Tuning a nanobody against an Elizabethkingia helix-turn-helix regulator

The target is a helix-turn-helix transcriptional regulator from Elizabethkingia. The site is a patch of helices and adjoining loops, and the binder is a 121-residue nanobody.

Target sequence: MSIKDRYISLRDEKGVTNYVVSDNTGIQSSSLGRLEKGQVKHPSEKTIAALAKFFDVNEDWLRTGNGEKRDDMKKSDLYKIVYAATMDALRDFNKDRIKDKTK

Starting nanobody: EVQLVESGGGVVQPGGSLRLSCAASGFTISNDALYWYRQAAGIERELIARIFVLDDIFYVDSVKGRFTISRDNSENTMYLQMNSLRAEDTGLYYCAKIEYPPGGGPGDFIWGQGTLVTVSS

This is the structural model for those sequences.
């Protein structure tokens, strides 16, 4: 899978156009057009960093196709999610549950 | 569930300074371009500054050299430092992002409620 294929896949996954990618990253739409046509073999490090940031993927995966596309949930993020879910469950358990219409 | 909450507006004299905050929830600000807009009475909202995902910045000419956009990813908050304020800077200041629908197409802005900046002698 080439870098153009990875870029197209990410764009399709997020459901956006080259214009939207350009608007968020500052990369010119013409440069993204050349990328998706396979006319750019080695995009600049700034381009890789911006695309990886916008699409929330690892730079090495975007650049080479190797490694994880995205990290598993980081330990600190996992602790935050588990803690929040645990506190929600304890709250529900410790109170009579009134119909909760909030988020 | 995506929310933006502006704060830091107030009344200042010409030449004064204010720092606006835009607290974000429901998304990670480091992954998106973010915007500051303002609206004076009787005028449509106007873009004043944009920050891209790697912190490249665009300012409209009327605020260049006076306003500074920034973000603190650890606080999930964007800022607008406004210096050398003028009467024409009076207005309601909004932060914004674009939310895109699944399957593509043009996105819609998500706005905060705005924070009022009044520059008067």
């Amino acid at each position: 899978m080439s870098i153009k294929d990875r870029y197209i896949s990410l764009r399709d996954e997020k459901g956006v156009t080259n214009y939207v990618v350009s608007d968020n990253t500052g990369i010119q739409s013409s440069s993204l057009g050349r990328l998706e046509k396979g006319q750019v073999k080695h995009p600049s490090e700034k381009t890789i960093a911006a695309l990886a940031k916008f699409f929330d993927v690892n730079e090495d995966w975007l650049r080479t196709g190797n490694g994880e596309k995205r990290d598993d949930m980081k330990k600190s993020d996992l602790y935050k999610i588990v803690y929040a879910a645990t506190m929600d469950a304890l709250r529900d358990f410790n109170k009579d549950r009134i119909k909760d219409k909030t988020k | 569930e995506v929310q933006l909450v502006e704060s830091g507006g107030g009344v200042v004299q010409p030449g004064g300074s204010l720092r606006l905050s835009c607290a974000a929830s429901g998304f990670t600000i480091s992954n998106d371009a973010l915007y500051w807009y303002r609206q004076a009475a009787g005028i449509e909202r106007e873009l004043i500054a944009r920050i891209f995902v790697l912190d490249d910045i665009f300012y409209v000419d009327s605020v260049k050299g006076r306003f500074t956009i920034s973000r603190d990813n650890s606080e999930n908050t964007m800022y607008l430092q406004m210096n050398s304020l003028r009467a024409e800077d009076t207005g309601l200041y909004y932060c914004a992002k674009i939310e895109y629908p699944p399957g593509g197409g043009p996105g819609d802005f998500i706005w905060g409620q705005g924070t009022l900046v009044t520059v008067s002698s």

Residues are numbered sequentially along each chain, not by an antibody scheme. Every structure and outcome here is a computed prediction, untested at the bench.

At the start, the nanobody's three binding loops gather around target residues D23 to G26. In CDR1, Y35 and the backbone of A33 hydrogen-bond to target D23 and N24, respectively. CDR2 lays F52, V53 and L54 against the surface, and Y100 reaches in from CDR3. Each variant is made from the best design so far and compared with it.

Problem: Should I expect N31F with D56Y to leave binding intact, or change it?

Solution: Change it, for the worse, according to the prediction. In CDR1, N31 hydrogen-bonds to the backbone of target K53, while CDR2's D56 forms a salt bridge with target K46. Phenylalanine lacks the polar group and tyrosine the charge, which may explain the decline, though the variant cannot be placed reliably.

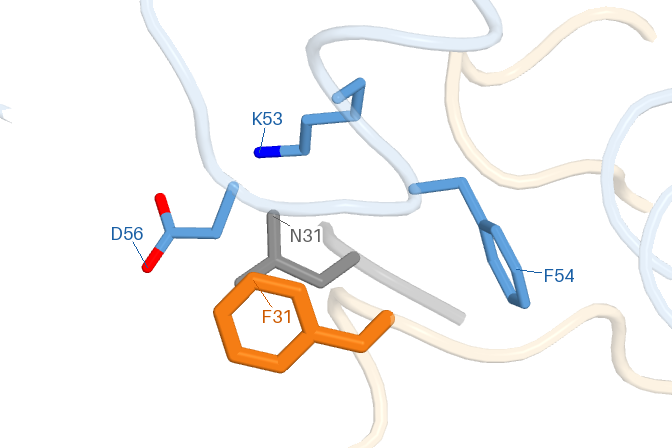
N31F near target K53, F54 and D56, with the old side chain in gray, the new one in orange and target residues in blue. Dashes in these pictures mark polar contacts in a single prediction; the description keeps to bonds found in a majority of the models.

Problem: Briefly, what do A33Y, F52N and L54T do to binding?

Solution: They are predicted to impair it. Beforehand, A33 nestles against target N24, F52 covers target T25 and G26, and L54 meets target A49 and A50. The variant's position is uncertain, but it plausibly crowds CDR1 while stripping useful nonpolar surface from CDR2.

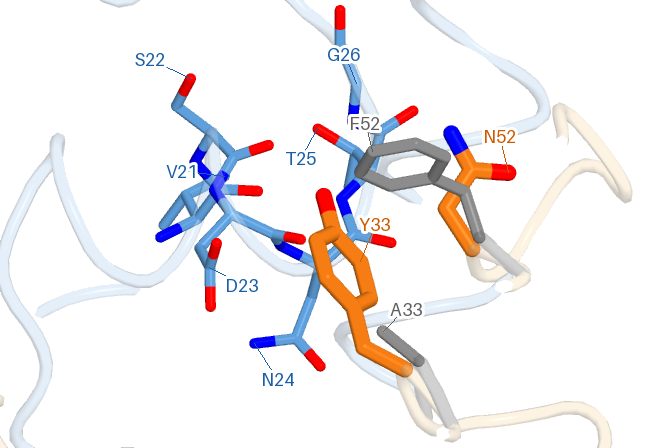
F52N and A33Y laid onto the earlier design's pose, beside target V21 through G26.

Problem: Do D32Y and I98P make this a better or a worse binder?

Solution: A far better one in the prediction, and both mutations carry forward. In CDR1, D32 only grazes target N24, whereas Y32 lies against target K14 and F54 and hydrogen-bonds to that lysine. Tyrosine suits such neighbors, offering both a ring and a hydroxyl. In CDR3, position 98 brushes target D23 before and after, Y100 gains packing against D23, and G104 loses its backbone bond to target G15. The mutations arrive together, so neither can claim the gain alone.

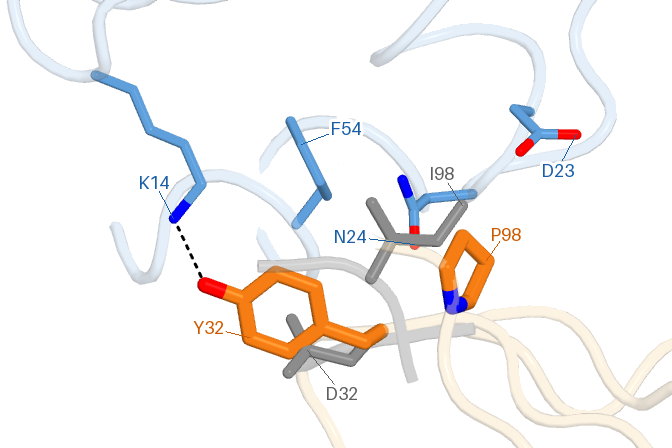
D32Y and I98P with target K14, D23, N24 and F54.

Problem: Can you tell me whether F52Y with V53M makes a weaker binder?

Solution: Yes, it is predicted to be far weaker. In CDR2, F52 rests on target D23, T25 and G26. Its neighbor V53 sits among target N24, T25, A50 and K53, bonding backbone to backbone with N24. An added hydroxyl and a longer side chain may not fit here, although no dependable structure emerges to confirm that.

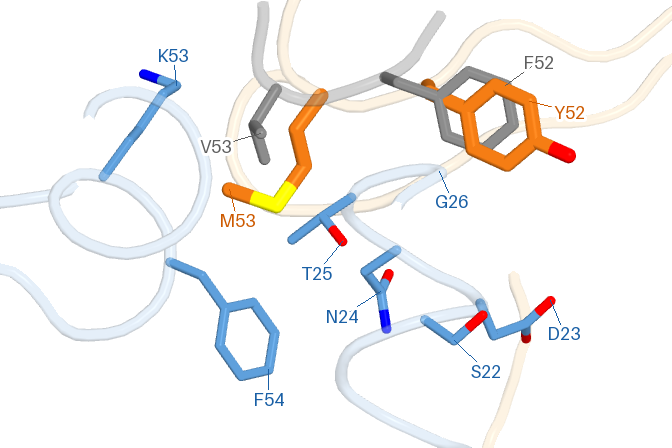
V53M and F52Y with target S22 through G26, K53 and F54.

Problem: Is binding lost with Y32W, A33Y and L54R?

Solution: Yes, predicted binding declines sharply. The mutations remove the hydroxyl that Y32 offers target K14, add bulk beside target N24, and put a positive charge where L54 touches target K46, A49 and A50. Crowding and repulsion are both plausible, but the modelled complex is too uncertain to tell.

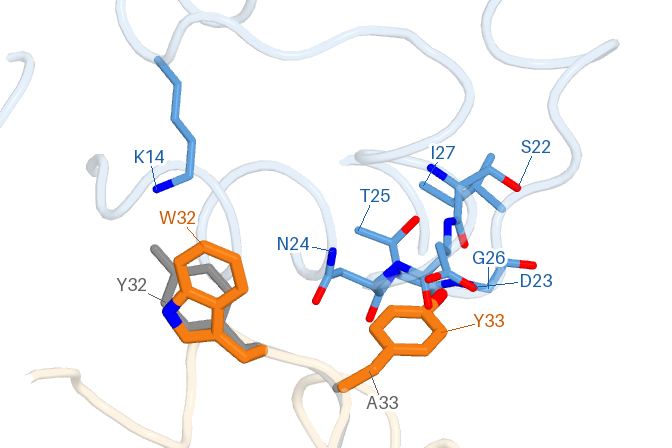
A33Y and Y32W laid onto the earlier design's pose, with target K14 and S22 through I27.

Problem: True or false: a variant with Y32N, R50S and P106L would outperform the best design so far.

Solution: False, it is expected to underperform badly, and it finds no convincing placement. It gives up the ring against target K14 and F54, the CDR2 arginine paired with target D23, and the CDR3 proline resting on target Y19. Any of these losses could contribute.

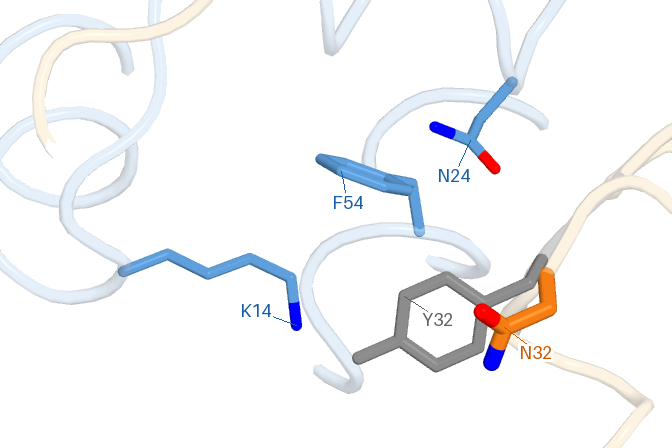
Y32N laid onto the earlier design's pose, with target K14, N24 and F54.

Problem: Should I expect P101G to leave binding intact, or change it?

Solution: Leave it about intact, the prediction says, so the variant is set aside. Neither proline nor glycine holds a lasting target contact at this CDR3 position. The backbone of nearby G104 gains a hydrogen bond to target T17, without evident benefit.

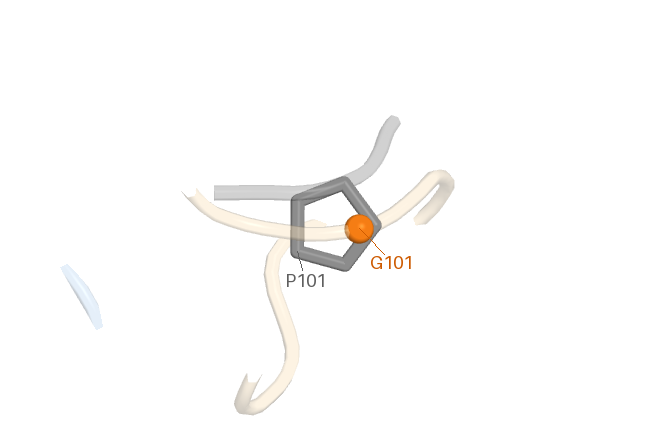
P101G, with no target residue close enough to be drawn.

Problem: Briefly, how do E99K, Y100D and P101G affect binding?

Solution: They improve predicted binding, and all three CDR3 mutations are kept. Y100 had lain against target Y19, V20 and D23, with hydrogen bonds to D23 and N24. Now D100 merely skims target V16, and the previously unengaged position 99 skims target V20. In exchange, G101 bonds backbone to backbone with target G15, the G107 backbone bonds to target D23, and P98 settles against target N24. The loop may simply sit better this way. P101G alone was neutral, so the gain appears to need at least one of its companions.

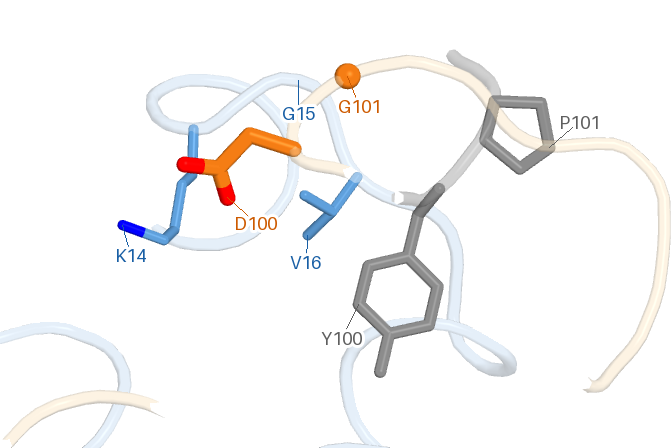
Y100D and P101G with target K14, G15 and V16, the old binder laid onto the new pose.

Problem: Would you judge that G103K makes a better or a worse binder?

Solution: Neither; computed binding stays comparable, and glycine remains. Both residues only brush target T17 from CDR3, suggesting that the lysine has room but no partner. Added packing between binder D100 and target V16 brings no clear advantage.

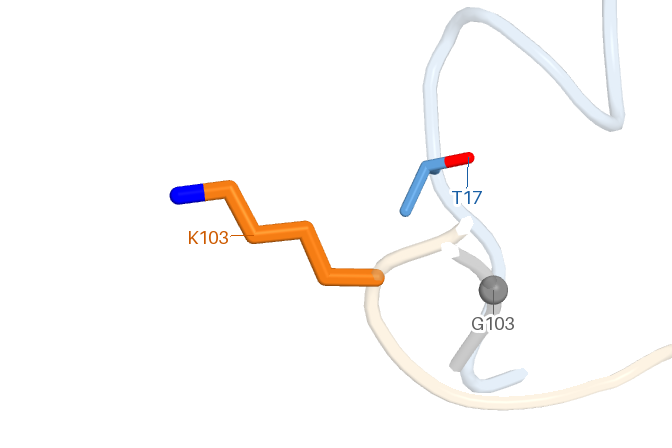
G103K beside target T17.

Problem: I wonder, do F52L and V53G make this a weaker binder?

Solution: Yes, a much weaker one, as modelled. F52 had covered target D23, T25 and G26, while V53 reached from target N24 and T25 across to A50, K53 and F54. Neither replacement keeps a stable contact, and the nanobody sits differently. Since enlarging this CDR2 pair also fares poorly, a close match of shape probably matters.

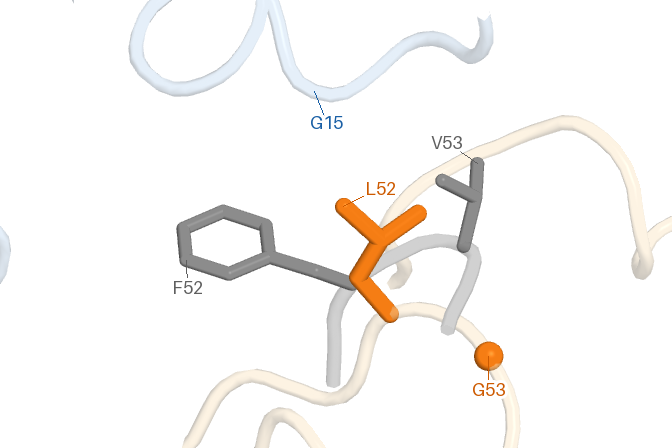
V53G and F52L with target G15, the old binder laid onto the new pose.

Problem: Is binding lost with N31L and Y35F?

Solution: Yes, computed binding falls steeply. In CDR1, N31 and Y35 hydrogen-bond to the backbones of target K53 and D23, respectively. Afterward, L31 leans on the target's K53 and D56, and F35 hardly reaches D23. Neither new side chain can hydrogen-bond, and nonpolar contact seems a poor substitute.

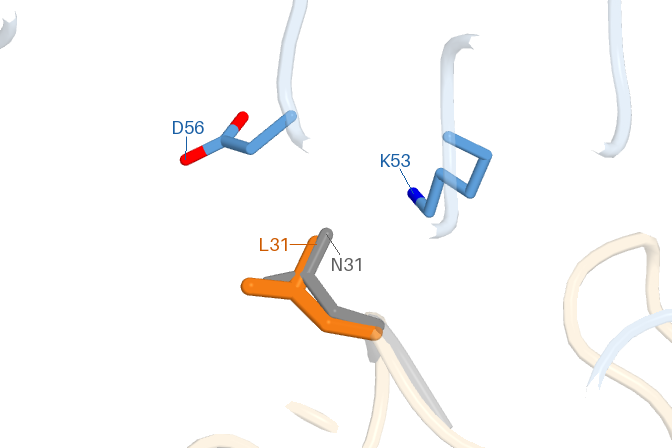
N31L with target K53 and D56, the old binder laid onto the new pose.

Problem: True or false: the variant with D108M and F109Y would beat the best design so far.

Solution: False, the two are predicted to roughly tie, so neither mutation is kept. Both CDR3 positions start at the fringe of target D23. Y109 stays there, M108 makes no persistent contact, and binder G107 loses its backbone bond to D23 at no apparent net cost.

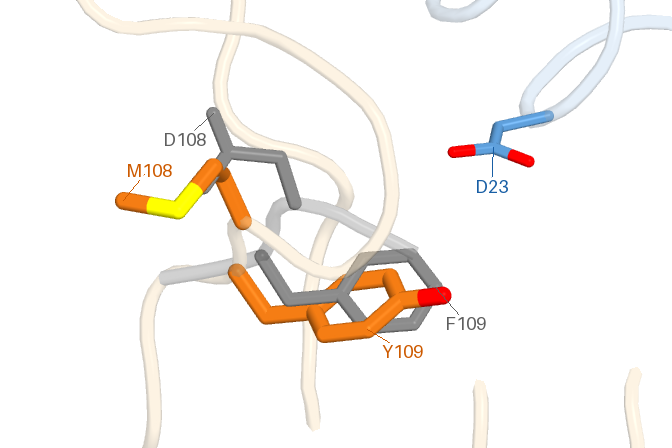
F109Y and D108M near target D23.

Problem: Should I expect D100A to preserve binding, or change it?

Solution: Preserve it, in the prediction, and D100 stays. Aspartate and alanine alike only graze target V16, which suggests that a negative charge contributes little at this CDR3 position.

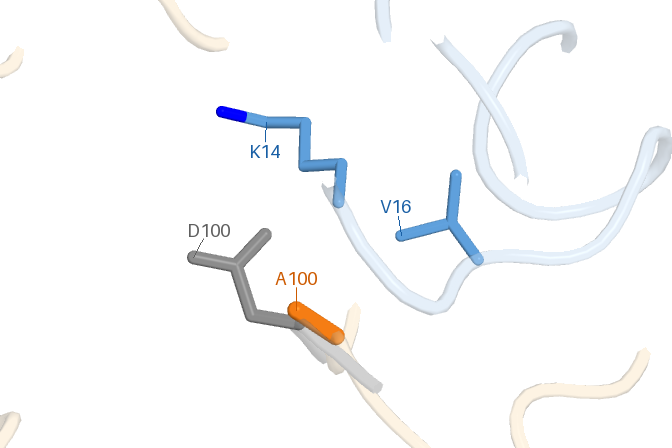
D100A with target K14 and V16.

Problem: Briefly, what does N31S do to binding?

Solution: It impairs predicted binding. The hydrogen bond from CDR1 to the backbone of target K53 disappears, leaving serine in faint contact with target F54. Serine is polar but probably too short to span the gap. This single mutation shows a preference for asparagine that the earlier paired mutations could only suggest.

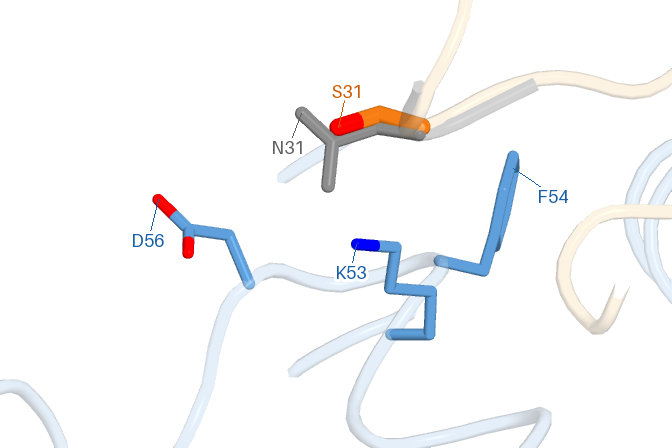
N31S with target K53, F54 and D56.

Problem: Does P106D turn this into a better or a worse binder?

Solution: A worse binder, by prediction. Proline lies against target Y19, whereas aspartate finds no regular partner, and neighboring G107 loses its backbone bond to target D23. That bond also vanished harmlessly with D108M and F109Y, so the likelier cause is the loss of ring-on-ring packing or of proline's hold on the shape of CDR3.

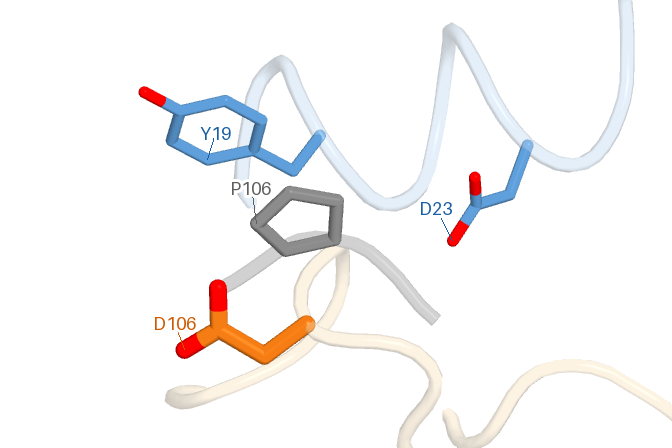
P106D with target Y19 and D23.

Problem: Might you tell me whether F58N makes a weaker binder?

Solution: Not weaker; it is predicted to be stronger, in fact, and the mutation is kept. Neither residue at this CDR2 position stays in touch with the target, so the contacts do not explain the improvement.

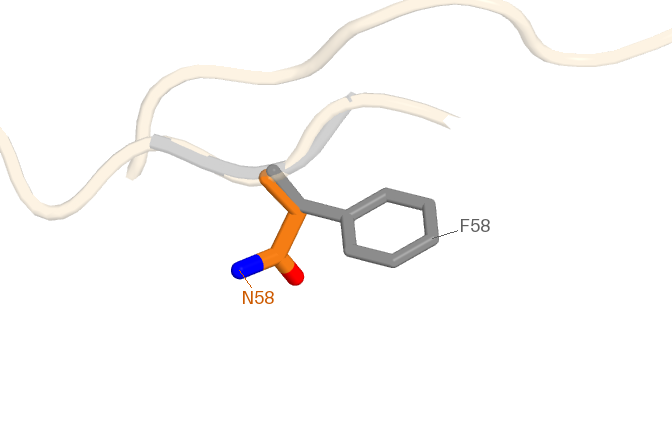
F58N, with no target residue close enough to be drawn.

That variant is the best design overall. It carries D32Y, F58N, I98P, E99K, Y100D and P101G, and is predicted to bind far better than the start.

Final nanobody: EVQLVESGGGVVQPGGSLRLSCAASGFTISNYALYWYRQAAGIERELIARIFVLDDINYVDSVKGRFTISRDNSENTMYLQMNSLRAEDTGLYYCAKPKDGPGGGPGDFIWGQGTLVTVSS

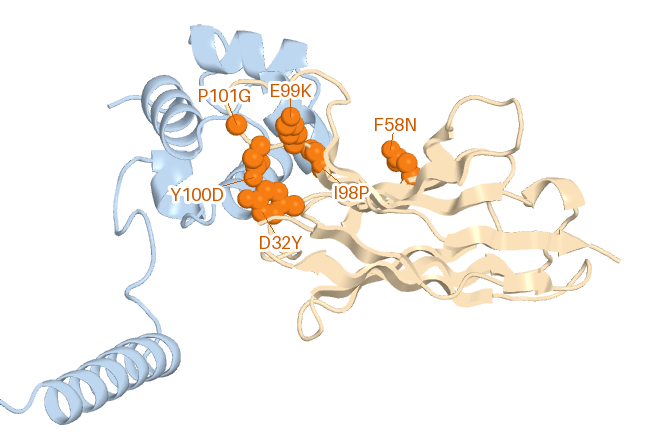
The whole final complex, with the target in pale blue, the binder in pale orange and side chains that differ from the start as orange spheres.

So what does this target want? The predictions favor a close fit around its D23 to G26 stretch and the helix bearing its A49, A50, K53 and F54. CDR2 supplies that with aromatic F52, compact V53 and nonpolar L54, while the binder's acidic D56 meets target K46. In CDR1, the favored arrangement has a small A33 against target N24, Y32 against target K14 and F54, and N31 and Y35 hydrogen-bonding to the target backbone. Apart from N31, these preferences rest on mutations made in groups.

In CDR3, the predictions favor P106 against target Y19, in a loop where P98 meets target D23 and N24 and the backbones of G104 and G107 bond to target T17 and D23. Binder positions 100, 103, 108 and 109 look more forgiving. The changes to avoid are resizing the F52 and V53 pair, adding bulk around A33, removing or shortening CDR1's hydrogen-bonding side chains, and trading P106 for an acidic residue.